# Design review: a minibinder for an actinomycete SCP domain-containing protein

The target was an SCP domain-containing protein from Actinomycetes.

Target sequence: MTKKPKPGKPTKKPKETQPPGPSTGDAAEAAVVSLVNIERAKAGCKPLKPSGGLADLAGAFSLDMALRGFFDHTDPDGLTPWDRASAAGITTLGGENIARGQADAEAVMAAWMGSPGHRANILNCDYKTIGVGVQNGLGGPWWTQEFGY

Starting binder: MSLEERAEREAERLGRLLGAERASIRRFPHDGKTYYAFVVDGPKEASTRRFESLEEILAFLRRERRRRRR

Predicted structure:
């Protein structure tokens, strides 16, 4: 009499909760830009143009926050958003919004628009350009908006 | 009271009104000029914005505080 070993059924692992839709990568970043421009239209501002340089800046900062586990405009090296922009050859940076933990573009935009400081950046009609970065990871997702003149 | 001290007081008042963990003004040099930043920190969101003068940041802070009193 032998015990039949139960063969390991390949189970489809339940995925860790993945944010729905555009919550990672370029799609989530593009969704944030689209939502920003919807809010700007309501306020009578011109739409912001996506900027590759600002997007790279924002993506690098979101990654850094995720990797080093900090949440502040000033990084652990003491560099401000304007220091980081200058290092990347960007002279037009006017403001930065950051957020952590919101699951997708709609959630982060709702959080930012519900905060007068963040809303003031989004609705600053003098801005011309925007870059967005999102990074998944522990304590995340980590979101950054960079606004340019 | 100096203009800078007034602006710092207005930033603190706005921060309390917003429920922020910290709201402050930071002077910083950039591209040969002195700029001012208003920084608002919360547990899940933070924002900063550049201003070119203390008068400009003070006007902004007073506008934002009036909007929040409602």
């Amino acid at each position: 009499m032998t015990k039949k070993p139960k063969p390991g059924k390949p189970t489809k692992k339940p995925k860790e909760t993945q944010p729905p839709g555009p919550s990672t990568g370029d799609a989530a970043e593009a969704a944030v830009v689209s939502l920003v421009n919807i809010e700007r239209a309501k306020a009578g501002c011109k739409p912001l143009k996506p900027s590759g340089g600002l997007a790279d800046l924002a993506g690098a900062f979101s990654l850094d926050m995720a990797l080093r586990g900090f949440f502040d405009h000033t990084d652990p090296d003491g560099l401000t958003p304007w220091d980081r922009a200058s290092a990347a050859g960007i002279t037009t940076l006017g403001g930065e919004n950051i957020a952590r933990g919101q699951a997708d573009a709609e959630a982060v935009m709702a959080a930012w628009m519900g905060s007068p400081g963040h809303r003031a950046n989004i609705l600053n009609c003098d801005y011309k350009t925007i870059g967005v970065g999102v990074q998944n990871g522990l304590g995340g997702p980590w979101w950054t908006q960079e606004f340019g003149y | 009271m100096s203009l800078e001290e007034r602006a710092e007081r207005e930033a603190e008042r706005l921060g309390r009104l917003l429920g922020a963990e910290r709201a402050s003004i930071r002077r910083f040099p950039h591209d040969g000029k002195t700029y001012y930043a208003f920084v608002v920190d919360g547990p899940k969101e933070a924002s900063t914005r550049r201003f070119e003068s203390l008068e400009e940041i003070l006007a902004f802070l007073r506008r934002e505080r009036r909007r929040r009193r409602r």

All structures and binding changes described here were computed predictions, and none was measured experimentally.

## 1. F28Y and E45H

The first candidate, carrying F28Y and E45H, was predicted to bind worse than the starting design, which remained the parent. Binder F28 had rested against target W82, and binder E45 against target A111, W112 and H118. The candidate could not be placed reliably, leaving the cause unresolved.

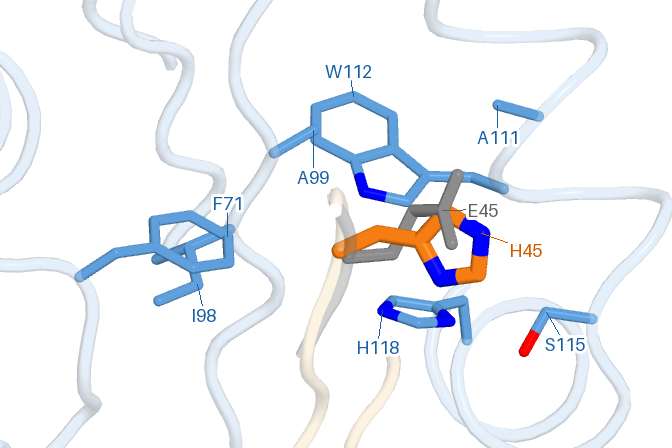
E45H near target A111, W112 and H118, with the old side chain gray, the new one orange and target residues blue. Dashes in these pictures mark polar contacts in a single prediction; the description keeps to bonds found in a majority of the models.

## 2. A46F and T48P

Combining A46F with T48P greatly reduced predicted binding. In the binder's third strand, A46 and T48 had formed backbone hydrogen bonds with target I98 and E96, respectively. No dependable binding geometry emerged. Proline lacks the amide hydrogen used in strand pairing and phenylalanine may have crowded target H73, so either could have been responsible.

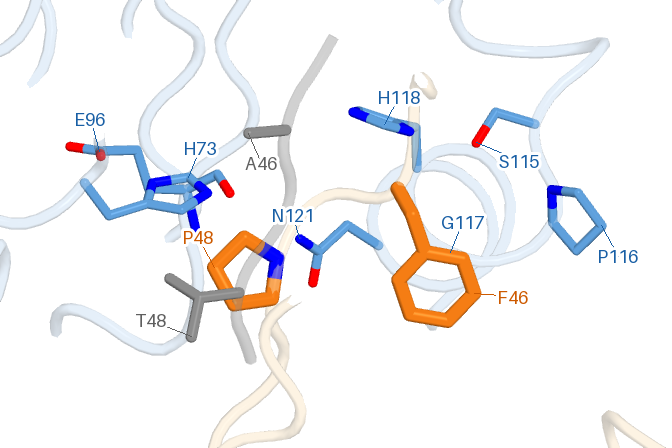
T48P and A46F laid onto the parent's pose, near target H73, E96 and H118.

## 3. A46I and S47A

With A46I and S47A, the candidate was a far poorer predicted binder, and its placement was uncertain. Binder A46 had fitted against target H73 and I98, while binder S47 hydrogen-bonded to target N97 and N121. Added bulk at 46 and the missing hydroxyl at 47 were both plausible causes.

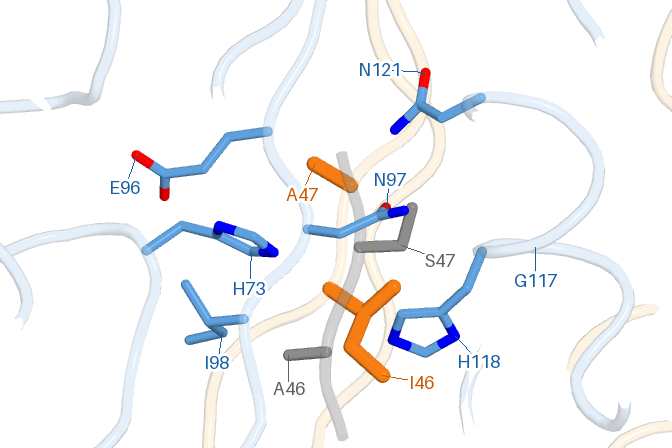
A46I and S47A overlaid on the parent's pose, beside target H73, N97, I98 and N121.

## 4. H30F

H30F was predicted to boost binding greatly, and this candidate became the parent. The histidine, in the binder's first strand, had only grazed target W82 and S86. Phenylalanine packed against target W82, A85 and T91, suggesting that a nonpolar ring suited this largely hydrophobic patch. Binder D31 also gained contact with target T91, while binder R68 left target P116.

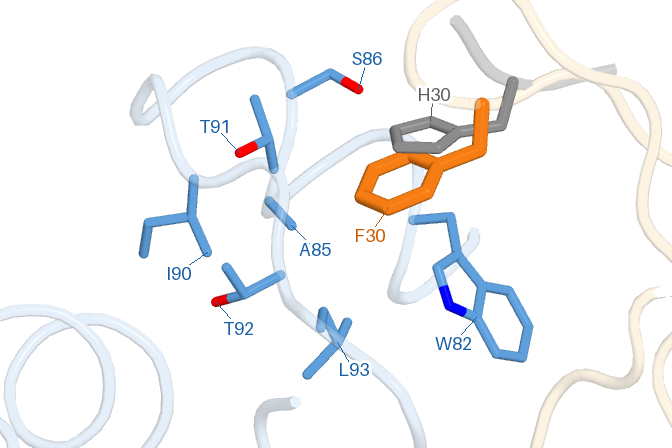
H30F beside target W82, A85, S86 and T91.

## 5. F30L

Predicted binding fell sharply with F30L. Leucine kept no stable contact where phenylalanine had met target W82, A85 and T91, and binder D31 lost its contact with target T91 too. Hydrophobicity alone was apparently insufficient: the patch seemed to need the reach and flat face of the phenyl ring.

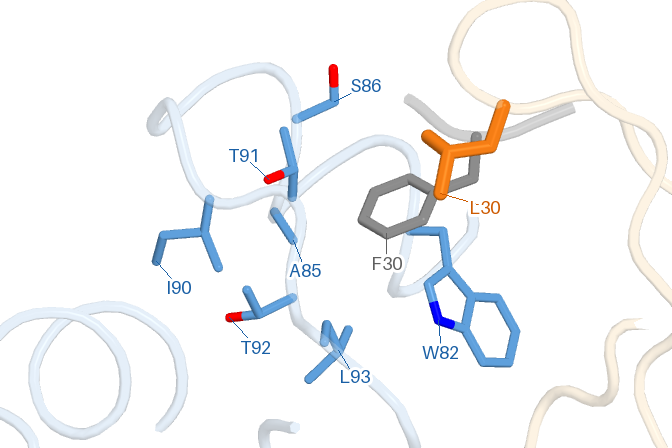
F30L beside target W82, A85 and T91.

## 6. D31Q

D31Q left predicted binding essentially unchanged and was not kept. Either side chain in this binder loop lay against target T91, so the negative charge probably mattered little. Binder F30 lost its contact with target A85 without evident cost.

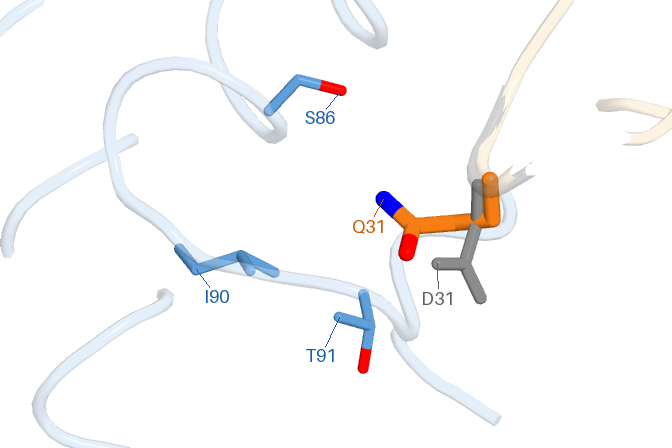
D31Q near target S86, I90 and T91.

## 7. L18V and A46S

Together, L18V and A46S improved predicted binding, and both were carried forward. Valine in the binder's first helix touched target P116, as leucine had. Serine preserved alanine's backbone pairing with target I98 and added a hydrogen bond to target H73.

Among other shifts, binder S47 gained a backbone hydrogen bond to target H118, binder R68 returned to target P116, and binder D41 no longer sat near the like-charged target D72. A small hydroxyl beside a histidine offered a reasonable explanation, but neither mutation was tested alone.

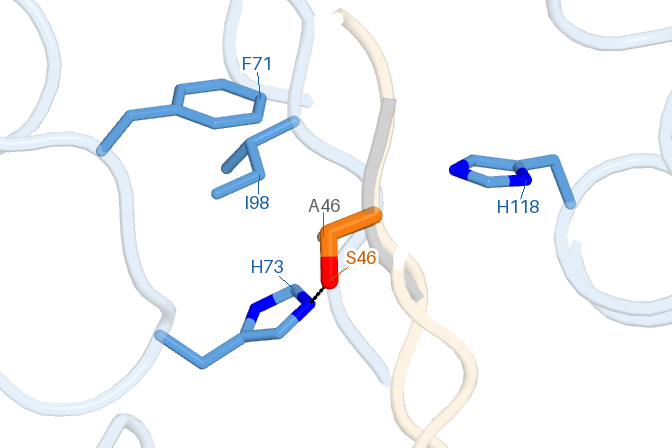
A46S among target F71, H73, I98 and H118.

## 8. S46F and R50P

The candidate with S46F and R50P was predicted to bind far worse. Binder S46 had hydrogen-bonded to target H73, while binder R50 had paired with the backbone of target G94 and leaned on target W82 and Y149. No trustworthy complex was obtained. Crowding at 46, or proline interrupting the pairing at 50, could have dislodged the strand.

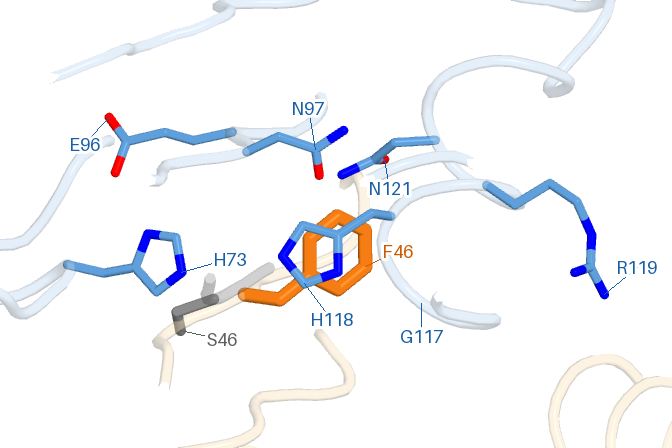
S46F superimposed on the parent's pose, near target H73, N97 and H118.

## 9. E45F

E45F was predicted to diminish binding. Phenylalanine retained glutamate's contacts with target A99 and H118 and added target A111 and S115, so broader packing did not mean a better design. Binder D41 again approached target D72, and repulsion between them may have contributed, though the contacts gave no firm explanation.

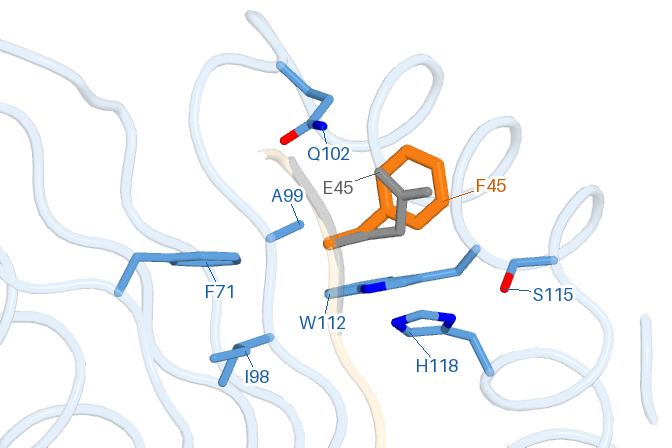
E45F near target A99, S115 and H118.

## 10. R49P

R49P alone produced a much poorer predicted binder, with no well-defined position on the target. Arginine had simply rested against target N124, but it sat between binder T48 and R50, both paired with the target's backbone. Proline probably distorted that stretch, although loss of the arginine side chain could also have mattered.

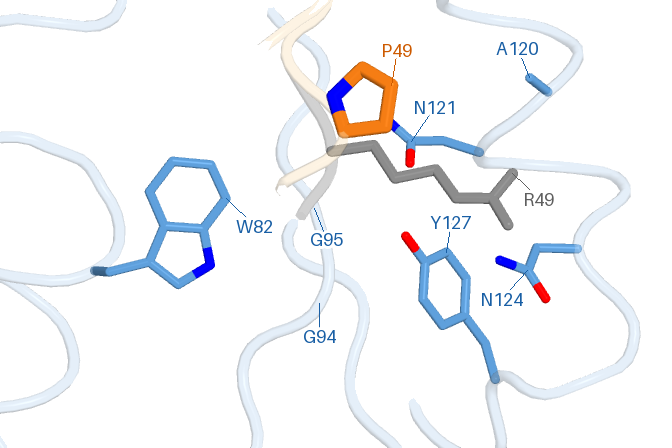
R49P near target G94, G95, N121 and N124.

## 11. E45V and R50V

Predicted binding was greatly reduced by E45V with R50V. In the parent, binder E45 had met target A99 and H118, and binder R50 had reached target W82, G94 and Y149. Valine generally suits strands, but may have been too short or too nonpolar here. The modelled complex was too uncertain to implicate either site.

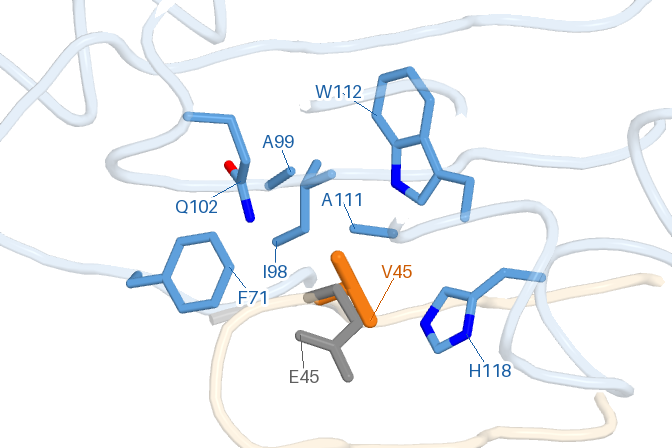
E45V near target A99, Q102 and H118.

## 12. F28S and R50I

Pairing F28S with R50I also gave a far poorer predicted binder. Both original binder residues had packed against target W82, so a small serine and a shorter, branched isoleucine may have left that tryptophan poorly covered. Without a reliable placement or separate mutations, this remained an inference.

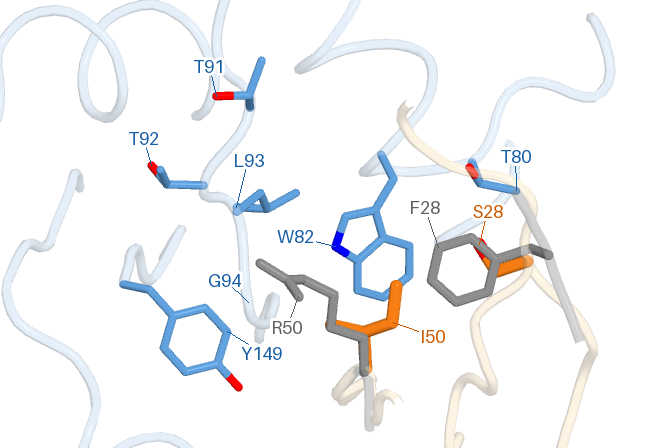
R50I and F28S around target W82, L93, G94 and Y149.

## 13. T48S

The T48S candidate was predicted to bind about as well as the parent, which was retained. Serine maintained the packing with target H73 and W82 and the backbone pairing with target E96, suggesting that threonine's methyl group was dispensable. Binder R26 gained a hydrogen bond to target T74, while binder S47 lost those to target N97 and N121.

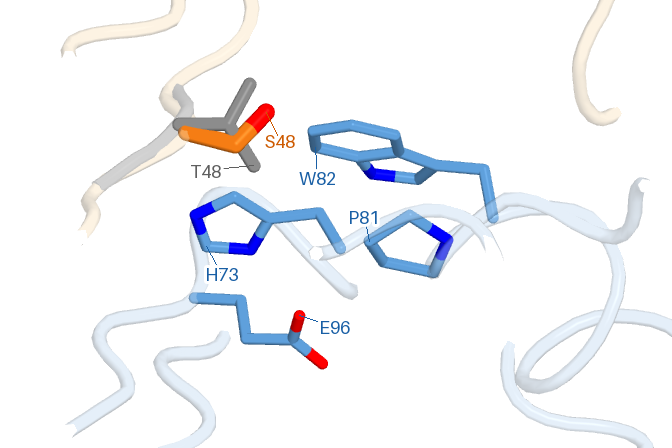
T48S beside target H73, W82 and E96.

## 14. T48R and R49F

T48R with R49F was predicted to diminish binding substantially. Arginine at 48 formed a salt bridge with target D72 but gave up threonine's contact with target W82. Phenylalanine at 49 met target A120 and N121 instead of N124. Binder K44, S46 and S47 lost hydrogen bonds to target Q102, H118 and G117, respectively, so the new side chains may have unseated the neighboring stretch of chain.

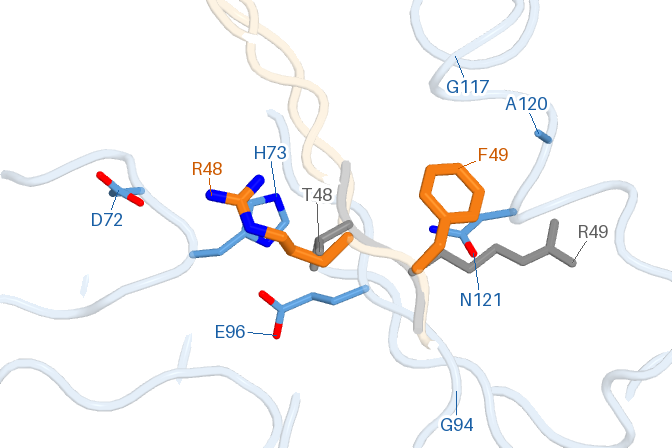
T48R and R49F near target D72, H73, A120 and N121.

## 15. V40I and R68Y

The candidate carrying V40I and R68Y was a better predicted binder and became the parent. Isoleucine in the binder's second strand remained peripheral, brushing target P116 as well as G117 and H118. Tyrosine in the second helix lay against target P116, as arginine had. Aromatic rings often stack well on proline, and isoleucine may have filled space better, but the similar contacts did not reveal which mutation helped.

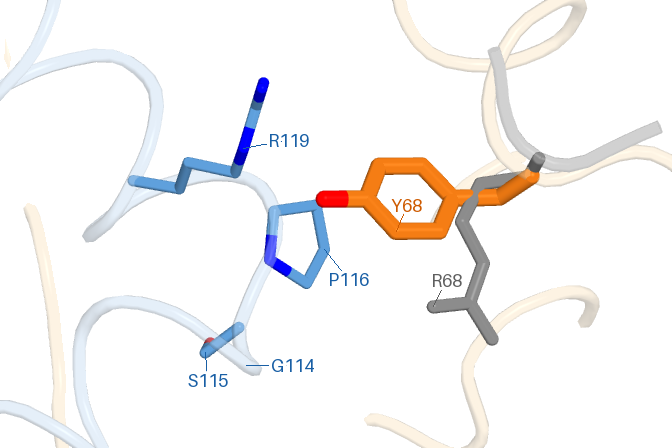
R68Y beside target P116 and R119.

## 16. I40T and E45D

Predicted binding dropped steeply with I40T and E45D. Threonine skimmed only target G117, whereas isoleucine had also reached P116 and H118. Aspartate kept glutamate's contacts with target A99 and H118, but binder S47 lost its backbone hydrogen bond to that histidine. Shorter side chains may have loosened this region, though these modest changes did not fully explain so large a loss.

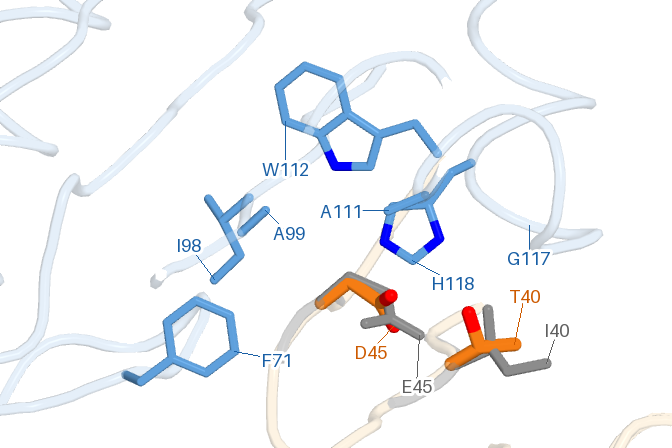
E45D and I40T near target A99, G117 and H118.

## 17. F60I

The F60I candidate was predicted to bind much worse and was set aside. Phenylalanine had extended from the binder's second helix to target A120, whereas isoleucine made no persistent target contact. As at binder position 30, a smaller aliphatic group seemed unable to span the gap.

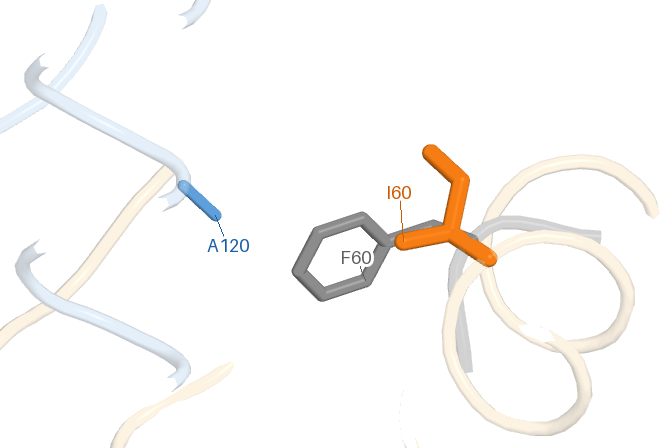
F60I with target A120.

## The resulting design

Candidate 15 was the best overall. It carried L18V, H30F, V40I, A46S and R68Y and was predicted to bind far better than the starting design, with a confidently modelled interface.

Final binder: MSLEERAEREAERLGRLVGAERASIRRFPFDGKTYYAFVIDGPKESSTRRFESLEEILAFLRRERRRYRR

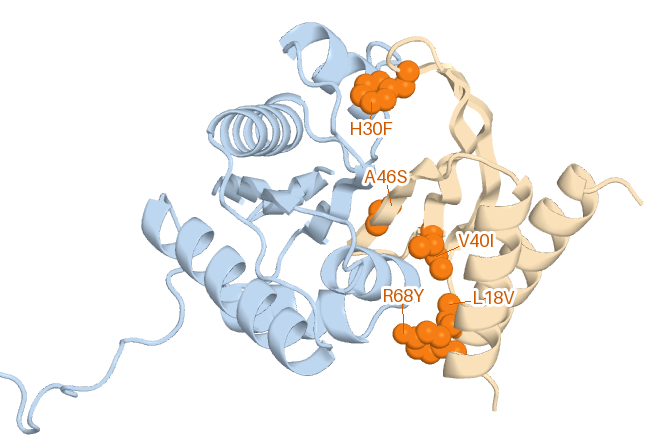
The final complex, with the target pale blue, the binder pale orange and side chains that differ from the start as orange spheres.

## What this target wants from a binder

The predictions favored an extended binder segment at 44–50, pairing its backbone with target R100, I98, E96 and G94. Small hydroxyl-bearing residues suited its center near target H73: serine at 46 and 47, and threonine or serine at 48. The longer binder residues E45, R49 and R50 were best retained, since every candidate replacing them fared worse.

Around this strand, the predictions favored aromatic packing: binder F28 and F30 at target W82, and binder F60 at target A120. Single mutations supported phenylalanine at 30 and 60 most clearly. Binder V18, I40 and Y68 near target P116, like binder S46, were supported only as members of pairs. Binder position 31 accepted aspartate or glutamine.

The predictions argued against smaller aliphatic residues at 30 or 60, proline in the pairing strand, and bulky side chains at 46 or 48, although bulk at those two sites was only tried alongside other mutations.